Mutating a minibinder against a cyanobacterial cyclase/dehydrase-like protein

The starting design is a 66-residue helical minibinder that rests its first helix, a loop and part of its third helix against a cyclase/dehydrase-like protein from Cyanophyceae. All the structures and effects described here are computed predictions, untested by experiment.

Target sequence: MSQELEALAELAELEQLEPAGEPTLEPGVSVERLNRWERRIQAEILIPHPVAPVWQVLTDYEALADFIPNLAVSRRLAHPEAKIRLEQVGTQPLLKINFRARVVVDIEEIYPQQIHFTCVAGDFSRFDGAWHLHPEATATRLSYAVHLRPRANLPVRWIEGRITRGIQVNLLAIRQRVGQLMVP

Starting binder: QDDVDAYLAYVAFFKEADDETKRRLNREKRAYARENGVDLDADEELNESQKRALIRFARMALKELQ

Predicted structure:
Amino acid sequence: MSQELEALAELAELEQLEPAGEPTLEPGVSVERLNRWERRIQAEILIPHPVAPVWQVLTDYEALADFIPNLAVSRRLAHPEAKIRLEQVGTQPLLKINFRARVVVDIEEIYPQQIHFTCVAGDFSRFDGAWHLHPEATATRLSYAVHLRPRANLPVRWIEGRITRGIQVNLLAIRQRVGQLMVP
Amino acid sequence: QDDVDAYLAYVAFFKEADDETKRRLNREKRAYARENGVDLDADEELNESQKRALIRFARMALKELQ
Repeated sequence: MSQELEALAELAELEQLEPAGEPTLEPGVSVERLNRWERRIQAEILIPHPVAPVWQVLTDYEALADFIPNLAVSRRLAHPEAKIRLEQVGTQPLLKINFRARVVVDIEEIYPQQIHFTCVAGDFSRFDGAWHLHPEATATRLSYAVHLRPRANLPVRWIEGRITRGIQVNLLAIRQRVGQLMVP
Repeated sequence: QDDVDAYLAYVAFFKEADDETKRRLNREKRAYARENGVDLDADEELNESQKRALIRFARMALKELQ
């Protein structure tokens, strides 16, 4: 039974916690196992708003920590070639400590539809991927793809559910943040 | 879940350790894995016995550092 089934079970638990009202679009997630250490993860969400505000939210890099759960740091670093370099630190409480996962990425923006990132430092030997913004009439289909390998010889199977759940939660937070910008 | 959290706590500690400590812990981890039939370089998923062995190592290492 696959990691997708485990992710669906966790998503169902999150759905039980959502307020009553109009159904929300759930983020779709798929995981490809490359080996014990590596995953390719793809996820997407429909945001009922045009591309421009979605782009604004995603590229306001230092504000991401204001609304993305468990994102403690999102800080732009100096880059010698005037490119975008971003340090991000996620935290989760584990036992009696806060587990920290740090990544430094170089970002390439292809306005208004693509944000590419490549890992250059941190807790992953590979953390590369992209955001894609696909206009669909008055909405945006936002997709996220990442190829990851943690440095600390950690069987990814042990934390895959937390990673996929975190991605889904982040997509929902982005949709909520975009909606907040669109309130008159 | 709780058992994996113990291993993650070890990983968190290892990340902040100085280079001498990291080298010692890596040597100890590989020796422990070898004694318990765990190939840290293999691609196969760890079975439950192997998983428990690595988690035992993590707990022992953390306790030593109190």

Helix 1 lies along a hydrophobic surface, with binder L8 among target L94, F99, L154 and I159. On either side, binder D5 and K15 form salt bridges to target R162 and D123, respectively. The target's W158 is surrounded by binder V4, Y7, L46, K51 and L54, while the loop before helix 3 uses its backbone to hydrogen-bond with target R36. Each round mutates the best design so far, the incumbent.

Round 1 is E45->L, and predicted binding strength is far lower than for the starting design. The glutamate sits in the binder's loop against target R157, and with leucine the binder cannot be placed reliably. Losing an acid beside an arginine is a plausible cause.

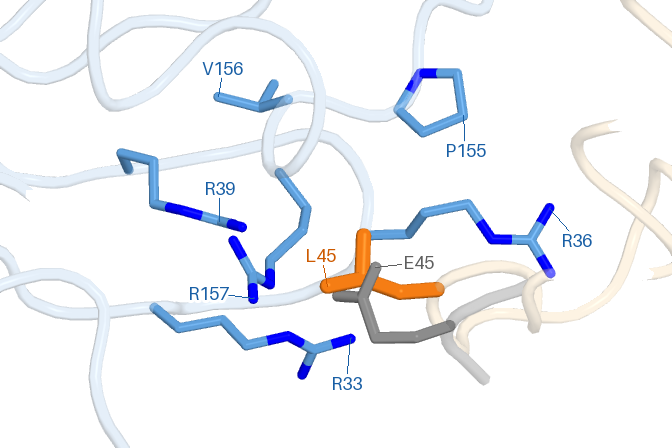
E45->L laid onto the earlier pose, with the old side chain gray, the new one orange and target residues, including R33, R39 and R157, blue. Each close-up shows one of several predicted models, with close polar atoms joined by dashes; a bond that most other predictions lack is treated as absent in the text.

Round 2, E44->D + L54->K, is predicted to destabilize the complex. Binder E44 bonds through its backbone to target R36, and L54 on helix 3 leans on target W158. The variant has no well-defined pose. A charge may suit the tryptophan's surroundings poorly, but either mutation could be responsible.

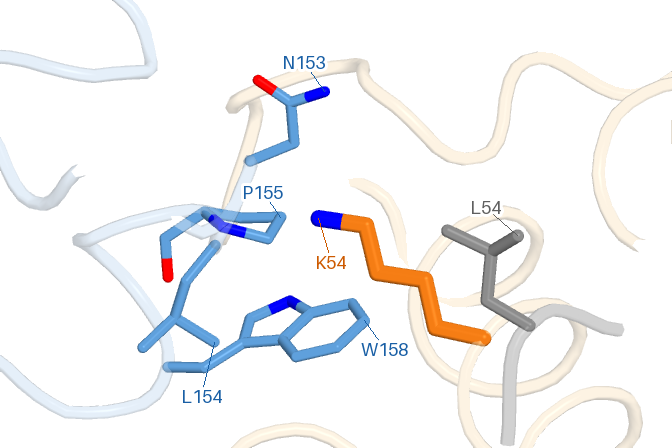
L54->K laid onto the earlier pose, near target P155 and W158.

In round 3, the D43->L form is expected to grip about as tightly as the incumbent. The pose shifts, and this loop residue leaves target N35 for N153 and P155. Binder L8 and V11 lose target F99 but pick up target R162 and L154, respectively. The exchanges seem to cancel, and the aspartate stays.

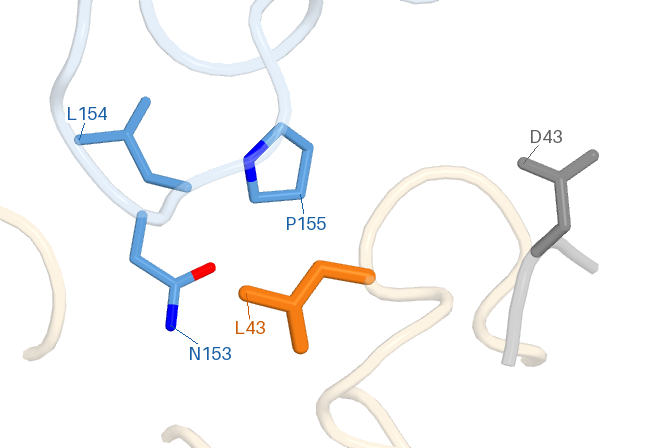
D43->L with the old binder laid onto the new pose, beside target N153, L154 and P155.

For round 4, the calculations indicate that E45->W strongly disfavors complex formation. No dependable pose emerges once the glutamate beside target R157 is gone. With aliphatic and aromatic replacements both failing, the position probably needs its charge or polarity.

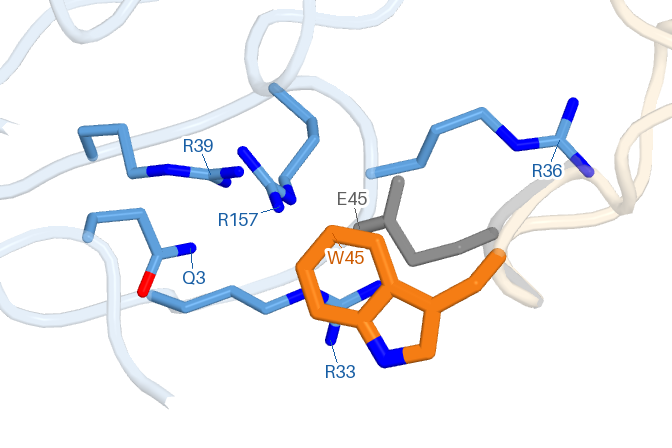
E45->W laid onto the earlier pose, near target R33, R36, R39 and R157.

Round 5 brings A12->Q + A42->D, and modelled binding is stronger than for the incumbent. On helix 1, alanine touches only target F99, whereas glutamine also reaches target I97 and hydrogen-bonds to the backbone of target R100. Binder position 42 keeps its backbone bond to target R36. The new contacts point to the glutamine, though neither mutation is tested alone. Both are carried forward.

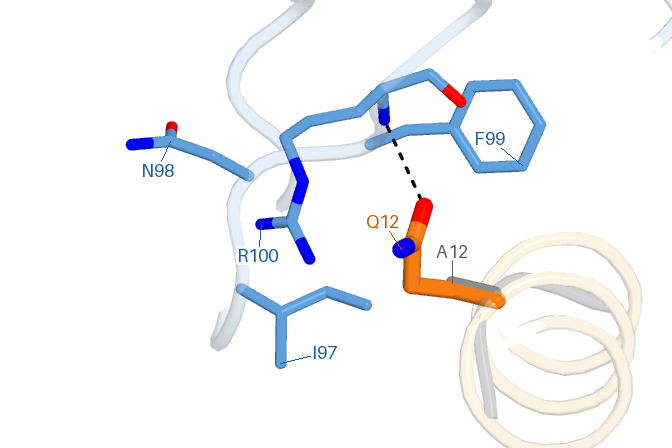
A12->Q beside target I97, N98, F99 and R100.

Round 6, Y7->L, greatly destabilizes the modelled complex. In the incumbent, this helix 1 tyrosine lies against target L154 and W158 and hydrogen-bonds to the backbone of target N153. Leucine offers neither ring nor hydroxyl, which may be why the binder's placement becomes uncertain.

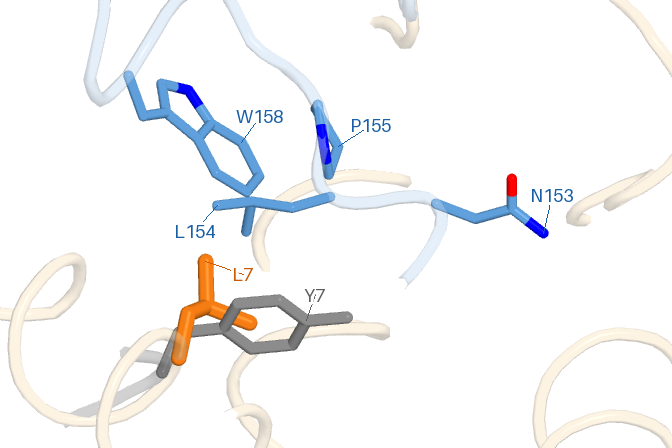
Y7->L beside target N153, L154, P155 and W158.

In round 7, the D5->P form is predicted to hold the target less tightly. Proline keeps the contact with target L94 and adds its neighbour L95, but gives up the salt bridge to target R162. That loss, perhaps together with strain in helix 1, appears to outweigh the extra packing.

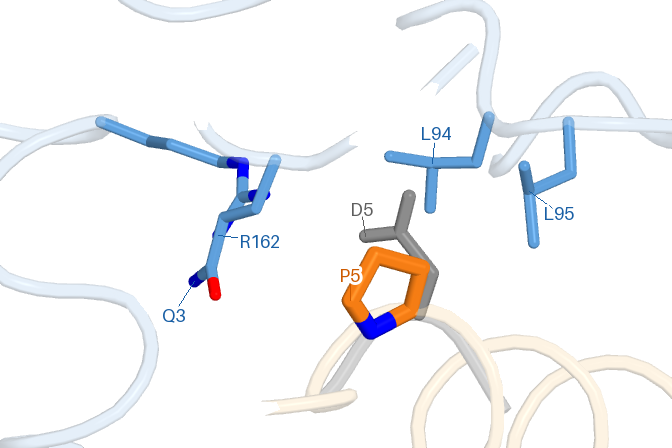
D5->P near target L94, L95 and R162.

Round 8 pairs K29->S + D39->E, which the calculations strongly disfavor. Binder K29, on helix 2, only grazes target N153, and binder D39 bonds through its backbone to target R36. The variant has no trustworthy pose, so the contacts cannot tell us which mutation does the damage.

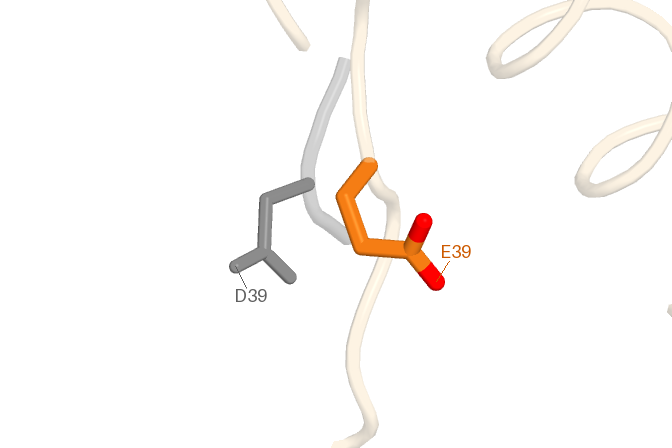
D39->E laid onto the earlier pose, with no target residue close enough to draw.

Round 9 is E16->M, and computed binding strength is about level with the incumbent. The helix 1 glutamate forms a salt bridge with target R100, while methionine finds no lasting partner. The bridge seems to contribute little, but without a gain E16 remains.

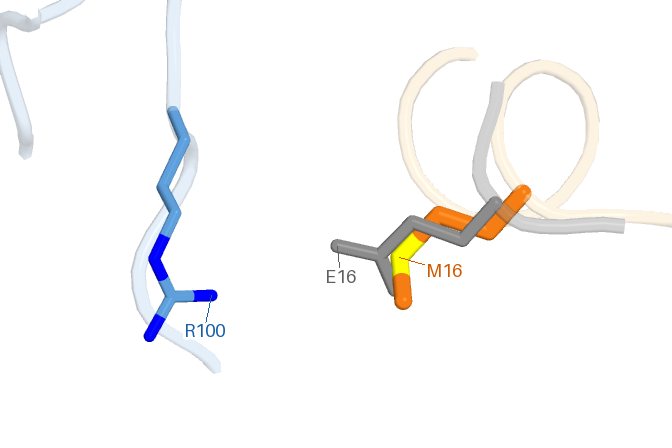
E16->M beside target R100.

Round 10, L46->F, is predicted to stabilize the complex. Phenylalanine keeps the loop leucine's contacts with target R36, P155 and W158 and extends to target W37. Binder L40 gains a backbone bond to target R36, although binder Y7 loses its bond to target N153. The larger ring probably fills the space by the tryptophans better, and F46 joins the incumbent.

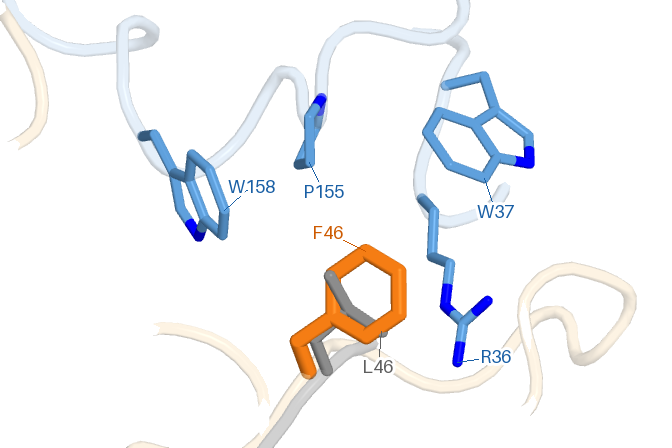
L46->F among target R36, W37, P155 and W158.

In round 11, the E44->Y form grips less tightly in the model. Tyrosine reaches target W37 and A152, bonding to the latter's backbone, and binder E45 gains a salt bridge to target R33. However, binder D39 and L40 lose their backbone bonds to target R36, and binder D43 leaves target N35. The new contacts apparently cost the loop its original seating.

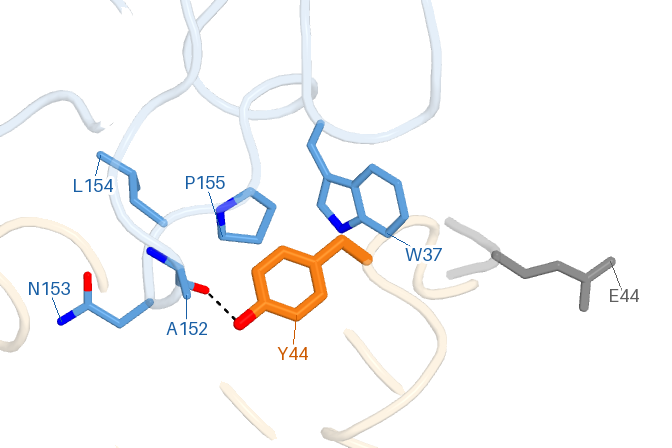
E44->Y with the old binder laid onto the new pose, near target W37 and A152.

For round 12, the calculations find E44->A roughly neutral toward complex formation. Alanine preserves the backbone bond to target R36, suggesting that the main chain does the work here. The incumbent keeps its glutamate.

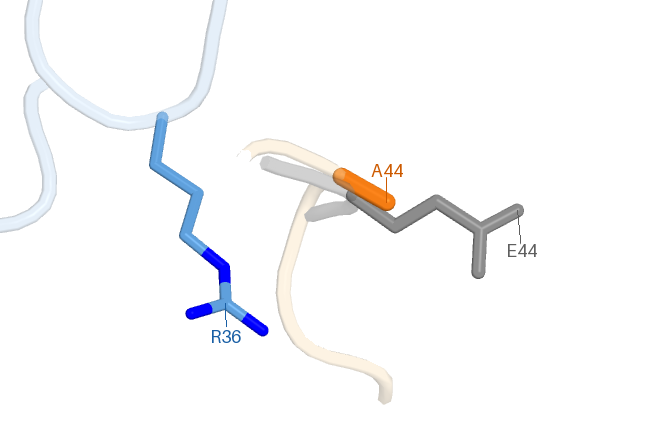
E44->A beside target R36.

Round 13 is Y7->V, and predicted binding falls far below the incumbent's. The tyrosine now rests on target L154, P155 and W158, and valine leaves no convincing pose. Since this incumbent already lacks the bond from Y7 to target N153, lost ring packing is the likelier explanation.

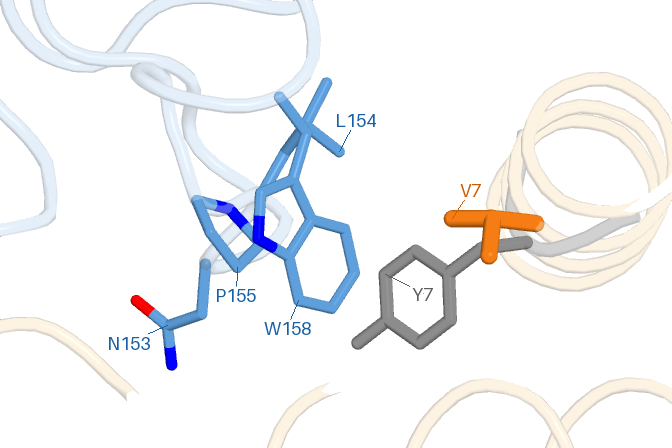
Y7->V laid onto the earlier pose, near target L154, P155 and W158.

Round 14, F46->Y, destabilizes the computed complex. The ring still meets target R36, P155 and W158 but no longer touches target W37, and binder D39 loses its backbone bond to target R36. The site seems to accommodate the added hydroxyl poorly.

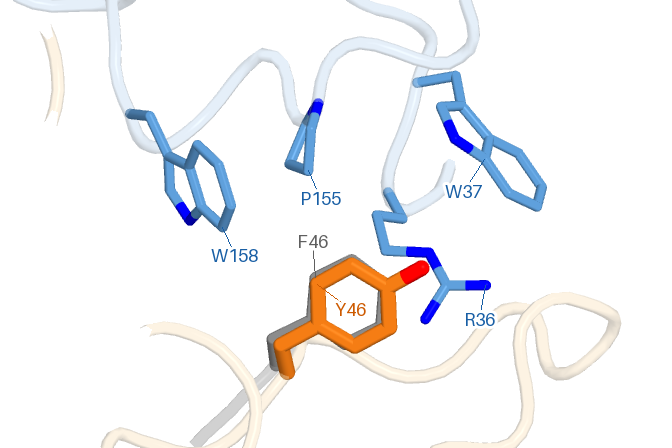
F46->Y among target R36, W37, P155 and W158.

In round 15, the L8->I form is expected to bind less tightly. Isoleucine retains target L94, F99 and I159 but misses target L154, and binder V11 comes away from target F99. The side chains are the same size, so branching nearer the backbone probably spoils the fit.

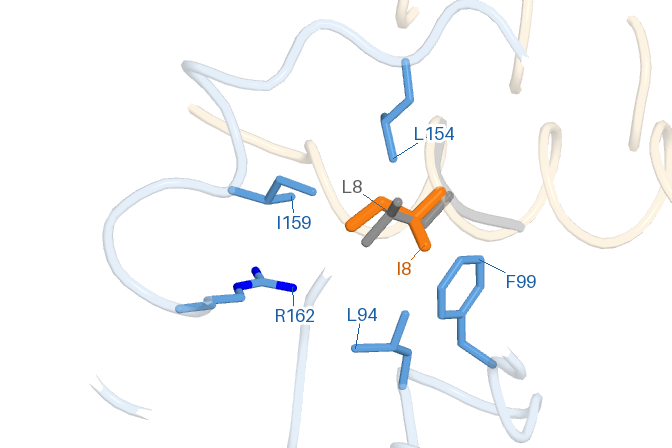
L8->I among target L94, F99, L154 and I159.

For round 16, the calculations indicate that K29->Q favors complex formation. Where lysine merely brushes target N153, glutamine hydrogen-bonds to it, a natural pairing of amides. Binder Y7 also regains its bond to that residue's backbone, and binder D43 adds a backbone bond and a salt bridge to target R33, so the benefit may be partly indirect. Q29 is carried forward.

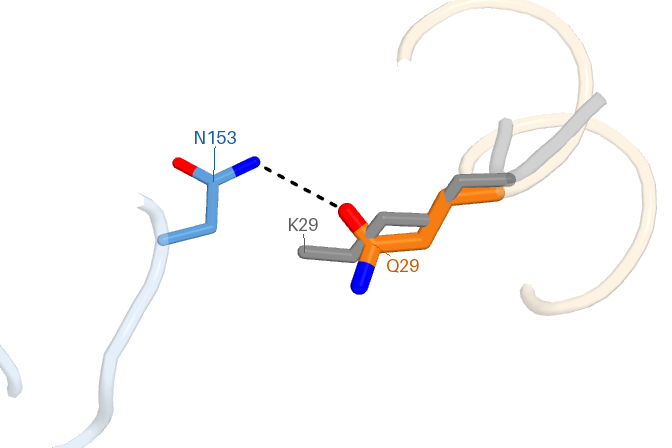
K29->Q beside target N153.

Round 17 is Y7->H, and predicted binding strength is far lower than for the incumbent. Histidine keeps the bond to the backbone of target N153 and the contact with target W158, but loses target L154 and P155. Binder D43 also lets go of target R33. As with leucine and valine, the missing ingredient seems to be tyrosine's broad packing surface.

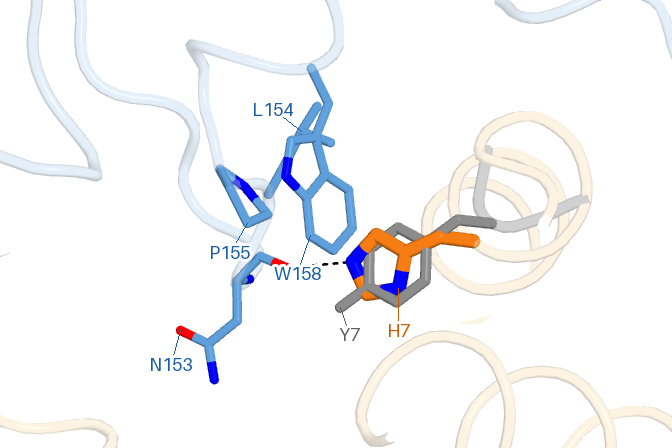
Y7->H beside target N153, L154, P155 and W158.

The best design overall is the incumbent from round 16, carrying A12->Q + K29->Q + A42->D + L46->F. It is predicted to bind far better than the start, and its interface is modelled with confidence.

Final binder: QDDVDAYLAYVQFFKEADDETKRRLNREQRAYARENGVDLDDDEEFNESQKRALIRFARMALKELQ

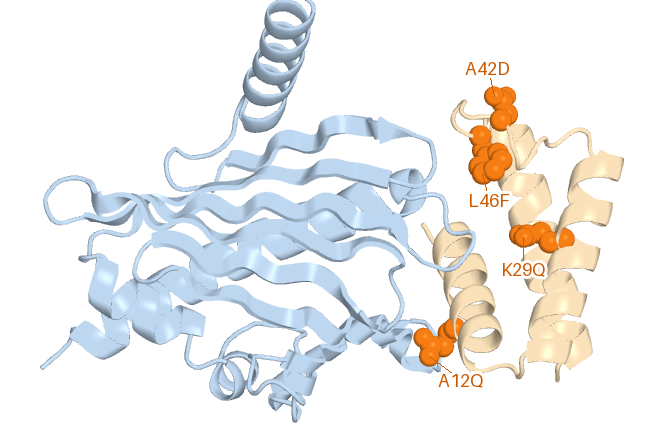
The whole final complex, with the target pale blue, the binder pale orange and side chains that differ from the start as orange spheres.

Against this target, the predictions favor closely fitted hydrophobic side chains around target L154, P155 and W158: tyrosine at binder position 7, leucine at 8 and phenylalanine at 46. Around that core they favor polar groups with a partner in reach, namely binder D5 at target R162, binder Q29 at target N153, and binder E45, which in the final complex sits among target R33, R39 and R157. Binder Q12 and D42 are favored as a pair, and the loop seems best left with its backbone against target R36. Binder positions 16, 43 and 44 allow some freedom, accepting methionine, leucine and alanine, respectively, without clear gain.

The predictions argue most strongly against a smaller side chain at binder position 7 or a hydrophobic one at 45. They also disfavor proline at 5, isoleucine at 8 and tyrosine at 44 or 46. K29->S + D39->E is strongly disfavored and E44->D + L54->K less so, though the individual contributions within each pair remain unknown.